Interviewer: The target is a bacterial Knr4/Smi1-like domain-containing protein: MDNFWGENFYNHPELTDEMLEVAEKKLGVKLPAEYVELLKQQNGGYTTNFVFPTDQENSWAEDHVPLNELFGIVTDEAVETAQNILDTEYMTEEWGLPERQVLLSGAGHWWITLDYRNGGEPTVRWLDVESDETFELASSFKAFMSRLVAESEFEQF

The starting nanobody, numbered sequentially along its chain, is: QWQLVESGGGLVQAGGSLRLSCTASGFTLGYYPNGWYRQTAGNEREWVAFIVNKKRKAYADSVKGRFTISRDNAKNTVYLQMNSLKPEDTAVYYCATSRGTMIHLADAVDYWGQGTPVTVSS

A model of the two together, with the target as the first chain:
């Protein structure tokens, strides 16, 4: 399988059940099972470069948004990393992001998130605070993953 | 227009220090990952360091412990403090910024500065 994960650049430790419990308590949410299973393969990092096709033009491109990294769960403060969902609160205040998000991927002004605002299972959402742009990508993390396309196979102009 | 302008290069003796600066115009540098690369004649650009935020910096093995990257958001400027310089550090140094997060890979860089030459004499 699966050719999803690329480099664990920040050397994240393997995900344990204790780390997951800590993260869910801190974030006040239940994380999608499909996300947790992916992190058990590799606890975050760069991907092998994917896009999520969109029906609408956006601040990134006419017809897609990127997924070149997926954040993991790191509870050890000694591990210095930019790919940690536990930075959600800090980044939310820093960038003025909406409430009840979990940040999965992004770089400062743009983010792909789990959106918990509607209760139940979270949706997956695109946010760009520089362009004041947001929209739903998928109804669930499972649906989001099922629609990813390898960047090398996606035609771009 | 997005521009990156490097400064602070020059000639220095081995063991010496230099501080490179890179000032952005047309955009807010702190919204993006920033990095430094270097290039010698006939070779590919080599990643040196990047900064995502105050908590997250990374360095190539060849410069760890000698170089420090930092950013001053109020001045829209990223710095590379280079200490204990060696002749092998001689290169043209480039500031880099990306919309994405793979700033340690040259192919993922979206914007480059013009470069500032550094020569370390033995």
């Amino acid at each position: 399988m699966d050719n999803f994960w690329g480099e664990n650049f920040y050397n994240h430790p393997e995900l344990t059940d204790e780390m997951l419990e800590v993260a869910e308590k801190k974030l006040g949410v239940k994380l999608p099972a499909e996300y947790v299973e992916l992190l058990k393969q590799q606890n975050g990092g760069y991907t092998t470069n994917f896009v999520f096709p969109t029906d609408q033009e956006n601040s990134w491109a006419e017809d897609h948004v990127p997924l070149n990294e997926l954040f993991g769960i790191v509870t050890d403060e000694a591990v210095e990393t930019a790919q940690n969902i536990l930075d959600t609160e800090y980044m939310t205040e820093e960038w003025g992001l909406p409430e009840r998000q979990v940040l999965l991927s992004g770089a400062g002004h743009w983010w792909i998130t789990l959106d918990y605002r509607n209760g139940g299972e979270p949706t997956v959402r695109w946010l760009d605070v520089e362009s004041d742009e947001t929209f739903e990508l998928a109804s669930s993390f499972k649906a989001f993953m099922s629609r990813l396309v390898a960047e090398s196979e996606f035609e771009q102009f | 227009q997005w521009q990156l302008v490097e400064s602070g290069g020059g000639l220095v003796q081995a063991g010496g220090s230099l501080r490179l600066s890179c000032t952005a115009s047309g955009f807010t540098l702190g919204y993006y990952p920033n990095g430094w690369y270097r290039q010698t004649a006939g070779n590919e650009r080599e990643w040196v360091a990047f900064i995502v935020n105050k908590k997250r910096k990374a360095y190539a093995d060849s410069v760890k412990g000698r170089f420090t990257i930092s950013r001053d958001n109020a001045k829209n400027t990223v710095y590379l403090q280079m200490n204990s310089l060696k002749p092998e550090d001689t290169a043209v140094y480039y500031c880099a910024t990306s919309r994405g997060t793979m700033i340690h890979l040259a192919d993922a860089v979206d914007y480059w500065g013009q470069g500032t030459p550094v020569t370390v004499s033995s």

All structures and binding effects here are computed, so they are plausible estimates rather than measurements.

Does the Lys54Glu/Thr101Ser variant bind less well than the starting design?

Designer: No, it is predicted to bind far better, and becomes the template. In CDR3, Ser101 keeps threonine's hydrogen bond to target Glu69 but gives up contacts with Tyr46, Gly106 and Ala107. In CDR2, Glu54 grazes target Tyr90, where lysine had no lasting partner. Binder Arg56 also gains a salt bridge to Glu69. Dropping a methyl group may let the loops settle differently, but either mutation could be responsible.

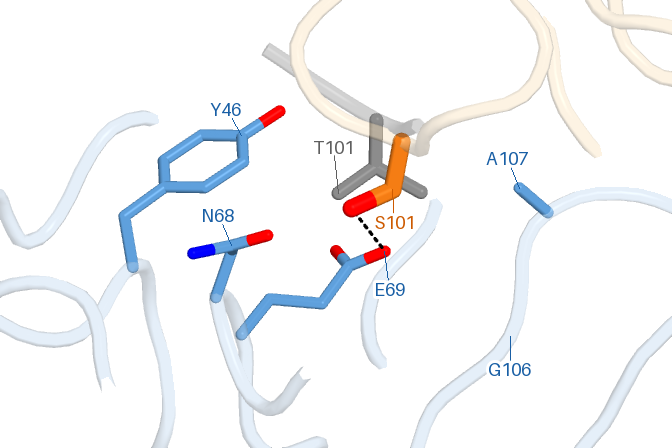
Thr101Ser near target Tyr46, Glu69 and Ala107, with the old side chain gray, the new one orange and target residues blue. Dashes in these pictures mark polar contacts in a single prediction; the discussion ignores those that don't recur across predictions.

Interviewer: I'm deciding whether to order Arg56Gln/Arg99Met. Does it bind better or worse than the template?

Designer: Worse; predicted binding drops. Gln56 still meets target Ala82 and Met91, but loses the Glu69 salt bridge, the Phe71 contact and the hydrogen bond to Gly106's backbone. In CDR3, Met99 keeps its backbone bond to target Trp110 but lets go of Trp60. Both sites may need arginine's long reach and hydrogen-bond donors.

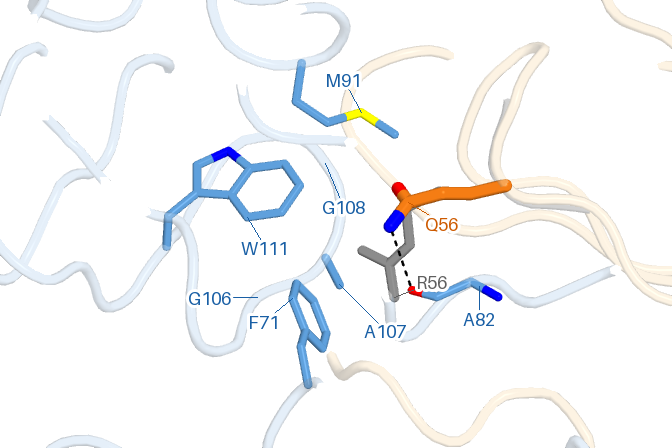
Arg56Gln among target Phe71, Ala82, Met91 and Gly106.

Interviewer: Is the effect of Tyr31Phe/His104Ile on affinity positive, negative, or null?

Designer: Strongly negative in the prediction. In the template, CDR1's Tyr31 rests against target Trp95, His109 and Glu130, while CDR3's His104 lies against target Phe9 and hydrogen-bonds to Tyr46. Both mutations remove polar groups, but the variant cannot be placed reliably, so the cause stays open.

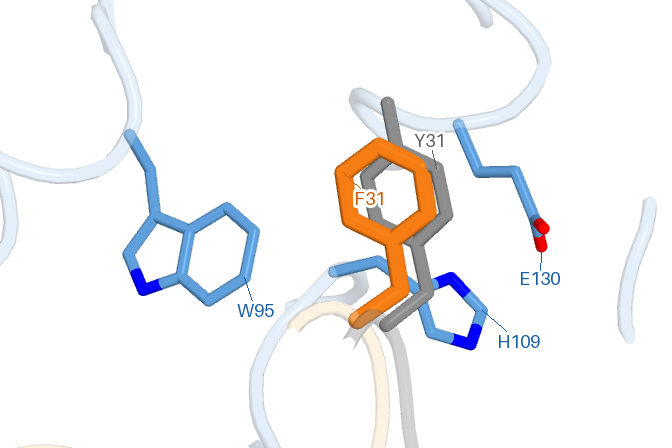
Tyr31Phe beside target Trp95, His109 and Glu130.

Interviewer: Is Gly100Ile/Ser101His worth pursuing for binding?

Designer: No, it is expected to bind far worse. The template's Gly100 skims target Trp60, Ala107 and Trp110, next to Ser101's bond with Glu69. Two larger side chains may crowd this stretch of CDR3, though there is no dependable structure to confirm it.

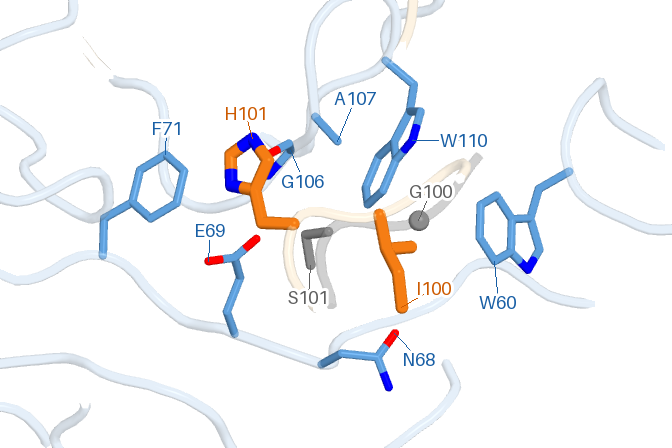
Gly100Ile/Ser101His with target Trp60, Glu69, Ala107 and Trp110.

Interviewer: Does Val52Leu/Ala58Gly/Met102Gln/His104Pro damage the interface?

Designer: Yes, modelled binding suffers badly. In the template's CDR2, Val52 brushes target Trp95, Ala107 and Gly108, and Ala58 touches Tyr10. Binder Met102 and His104 together cover target Phe9, Tyr46 and Asn68. Glycine and proline could alter both loops' shapes, but no convincing bound arrangement emerges, and no single mutation can be blamed.

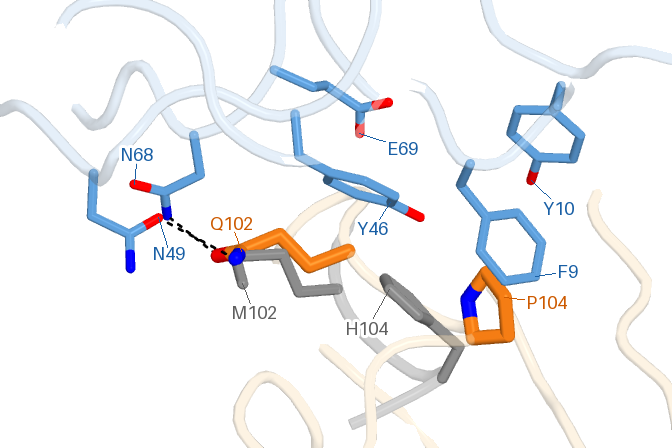
Met102Gln/His104Pro near target Phe9, Tyr46 and Asn68.

Interviewer: In your view, is Pro33Tyr/Met102Asn a gain or a loss?

Designer: Seemingly a loss, going by the prediction. CDR1's Tyr33 retains proline's contact with target Ala107 and adds a hydrogen bond to Glu69. However, the shorter Asn102 keeps target Tyr46 without reaching Asn68, and binder Tyr32 loses its bond to target Glu130. Those losses may outweigh the new bond.

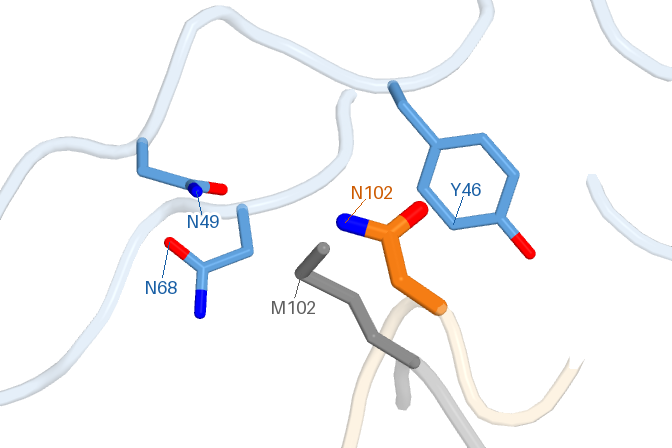
Met102Asn beside target Tyr46, Asn49 and Asn68.

Interviewer: Does Tyr32Asn/Pro33Phe/Gly100Ile/Ser101Asp bind less well than the template?

Designer: Yes, it is computed to bind far less well. The template's Tyr32 engages target His109 and Glu130, and its Pro33 sits on Ala107. Asp101 would put a negative charge where serine bonds to target Glu69, and Ile100 adds bulk near target Trp60. Repulsion and crowding remain guesses, since the variant's placement is uncertain.

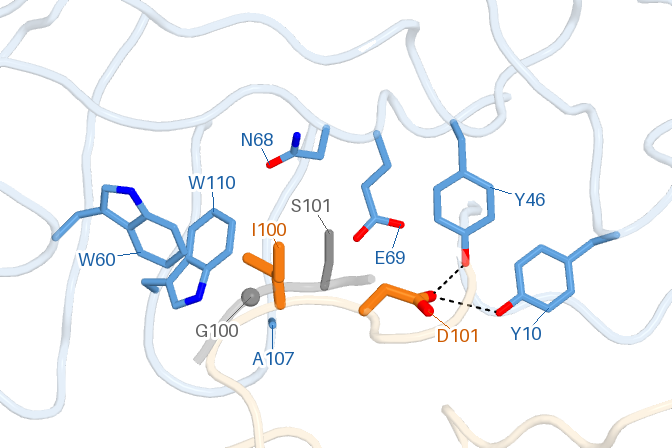
Gly100Ile/Ser101Asp among target Trp60, Asn68 and Glu69.

Interviewer: If I order Asn53Asp/Gly100Asp, should I expect better or worse binding?

Designer: Better; predicted binding improves, and this becomes the template. Unlike glycine, Asp100 presses against target Trp60 and hydrogen-bonds to Asn68, despite Glu69's like charge nearby. CDR2's Asp53 keeps target Met91 but leaves Glu94. Binder Ser101 gains contacts with target Tyr46 and Ala107, while Arg56 loses several, including its Glu69 salt bridge, which therefore seems dispensable. A snugger CDR3 may explain the gain, though neither mutation is tested alone.

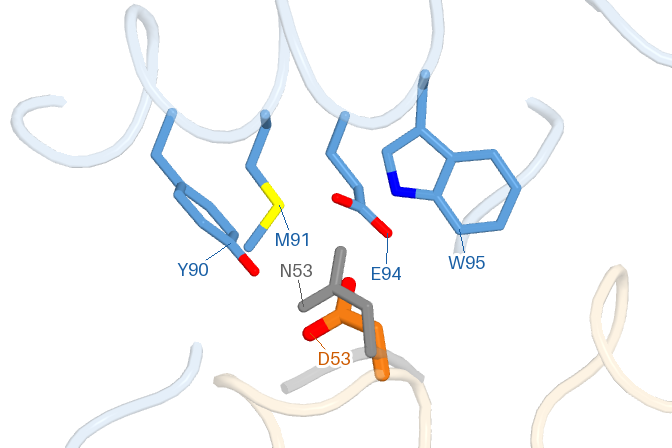
Asn53Asp with target Tyr90, Met91, Glu94 and Trp95.

Interviewer: Is the effect of Val52Leu/Lys57Pro/Asp100Gly/His104Pro positive, negative, or null?

Designer: Negative, with a large predicted drop. Leu52 still touches target Ala107, Pro104 still meets target Phe9 and Tyr46, and CDR2's position 57 has no stable contact either way. Gly100 surrenders the bond to target Asn68 and most contact with Trp60. Target Asp87 switches its salt bridge from binder Lys55 to Arg56, which loses its bond to target Gly106. The two prolines may also strain the loops.

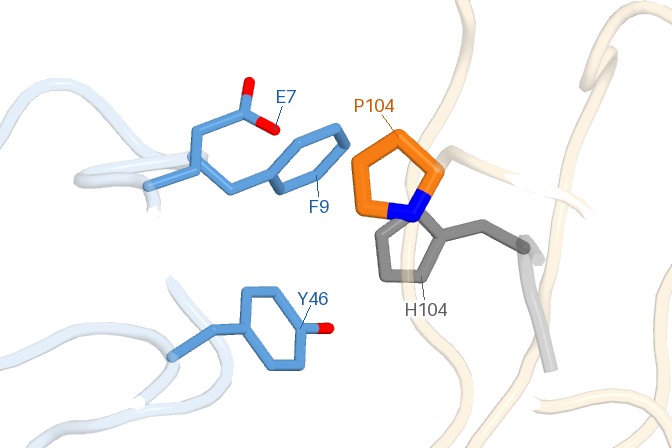
His104Pro beside target Glu7, Phe9 and Tyr46.

Interviewer: Is Tyr31Ser/Tyr32Gln/Asp100Thr/Leu105Asn worth pursuing?

Designer: Yes, it is predicted to bind better, and all four mutations enter the template. Ser31 gives up target Trp95 and Glu130 but stays on His109, adding a backbone-to-backbone hydrogen bond. Gln32 loses tyrosine's contacts and only grazes target Ala107. Thr100 keeps target Trp60, shedding both the Asn68 bond and the charge beside Glu69. CDR3's position 105 stays out of contact, and Ser101 slips off Ala107. The backbone bond and reduced repulsion plausibly compensate for the lost packing.

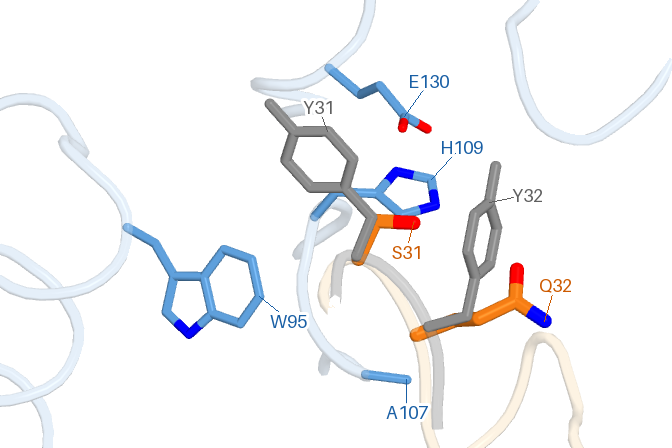
Tyr31Ser/Tyr32Gln near target Trp95, Ala107, His109 and Glu130.

Interviewer: Can you tell me whether Arg56Phe/Arg99Ile damages the interface?

Designer: Yes, binding is expected to suffer severely. The template's Arg56 lies against target Ala82, Met91 and Trp111 and bonds to Gly106's backbone, while Arg99 bonds to target Trp60's backbone. Neither hydrophobic side chain can donate those bonds, which is a plausible cause, although the variant has no trustworthy bound structure.

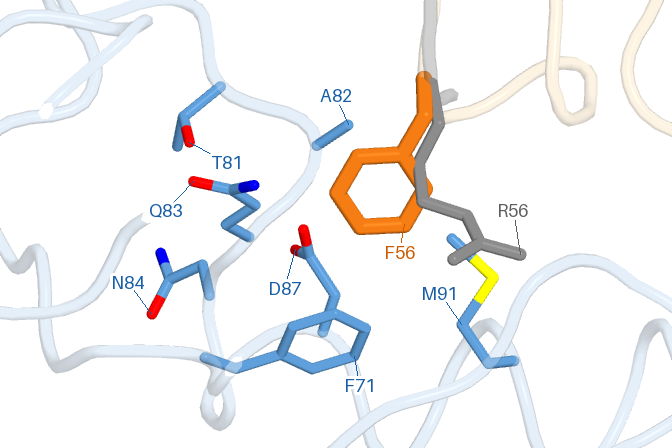
Arg56Phe laid onto the template's pose, near target Phe71, Ala82, Asp87 and Met91.

Interviewer: Would you call Ser31Arg/His104Gly a gain or a loss?

Designer: Seemingly a large loss, as modelled. Arg31 keeps a backbone bond to target His109 and reaches Glu130, but Gly104 has no ring to lay against target Phe9 and Tyr46. Binder Phe50 also shifts from Phe9 to Tyr10, and Val52 leaves target Ala107. Uncovering the aromatic patch may be the main cost.

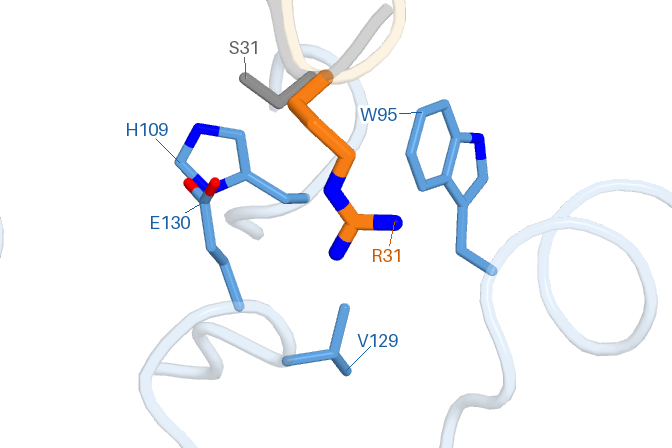
Ser31Arg with target Trp95, His109 and Glu130.

Interviewer: Does Pro33Ala/Arg56Ile bind less well than the template?

Designer: Yes, far less well by prediction. Ala33 loses proline's hold on target Ala107. Ile56 retains target Ala82 and Met91 but misses Trp111 and Gly106. Binder Ser31 and Val52 also lose their contacts, suggesting that CDR1 and CDR2 loosen together.

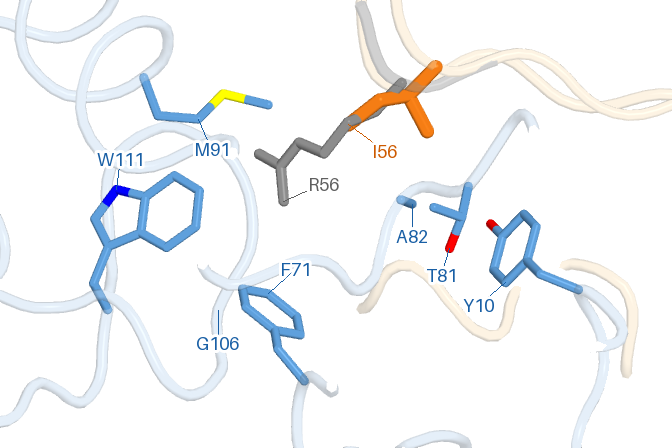
Arg56Ile among target Ala82, Met91, Gly106 and Trp111.

Interviewer: I'm considering ordering Arg56Ser/His104Leu. Is it better or worse?

Designer: Much worse; computed binding falls sharply. Ser56 scarcely reaches target Ala82 and Met91 and loses Trp111 and Gly106. Leu104 still covers target Phe9 and Tyr46, though binder Phe50 comes off Phe9. The contacts point toward the shortened residue 56, without clearing leucine.

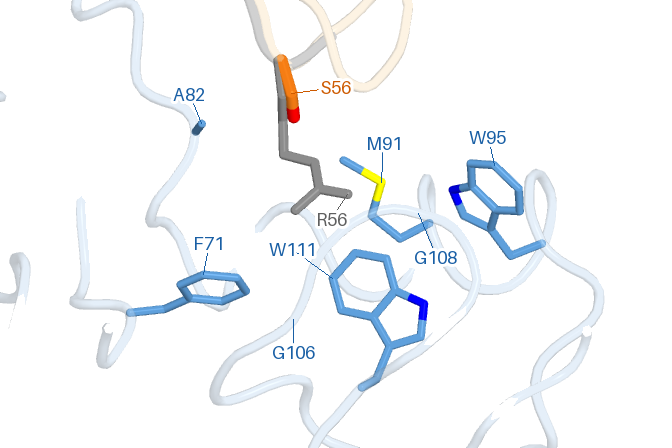
Arg56Ser near target Ala82, Met91, Gly106 and Trp111.

Interviewer: Is the effect of Arg56Val/His104Tyr on affinity positive, negative, or null?

Designer: Negative, by a wide predicted margin. Tyr104 preserves the aromatic packing and adds a hydrogen bond to target Glu7, while binder Ala58 and Ser101 gain contacts with target Phe9 and Tyr46, respectively. Yet Val56 meets only target Thr81 and Ala82, and binder Ser31 stops packing against His109. The additions apparently cannot replace arginine's contacts.

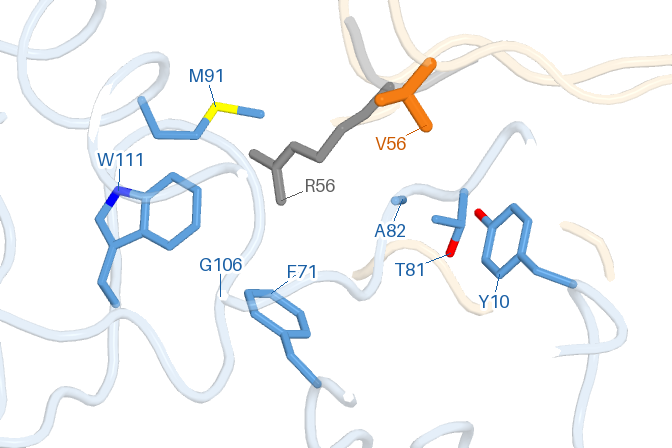
Arg56Val beside target Thr81, Ala82, Met91 and Gly106.

Interviewer: Which design is best overall?

Designer: The template carrying Tyr31Ser/Tyr32Gln/Asn53Asp/Lys54Glu/Gly100Thr/Thr101Ser/Leu105Asn. It is predicted to bind far better than the start, with moderate confidence in its interface. Its sequence is: QWQLVESGGGLVQAGGSLRLSCTASGFTLGSQPNGWYRQTAGNEREWVAFIVDEKRKAYADSVKGRFTISRDNAKNTVYLQMNSLKPEDTAVYYCATSRTSMIHNADAVDYWGQGTPVTVSS

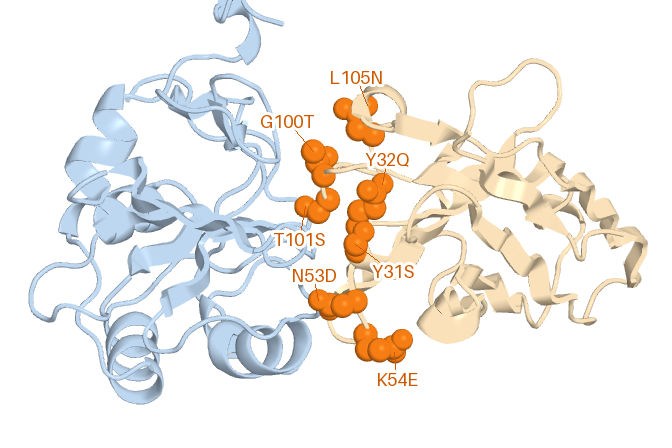
The final complex, with the target pale blue, the binder pale orange and side chains that differ from the start as orange spheres.

Interviewer: What does this target want from a binder?

Designer: The predictions favor arginines at binder positions 56 and 99, which combine packing with hydrogen bonds to the target's backbone at Gly106 and Trp60. They favor covering target Phe9 with His104 and the aromatic Trp47 and Phe50, and Tyr46 with His104 and Met102. Small polar residues suit binder positions 31, 100 and 101, facing target His109, Trp60 and Glu69, respectively. Binder Pro33 and Val52 supply compact nonpolar contacts with Ala107, while Asp53 hydrogen-bonds to target Trp95 and Lys55 pairs with target Asp87.

They disfavor replacing Pro33, Arg56, Arg99, Met102 or His104, and combining Ile100 with histidine or aspartate at 101. Every variant carries several mutations, so these preferences are inferred from combinations.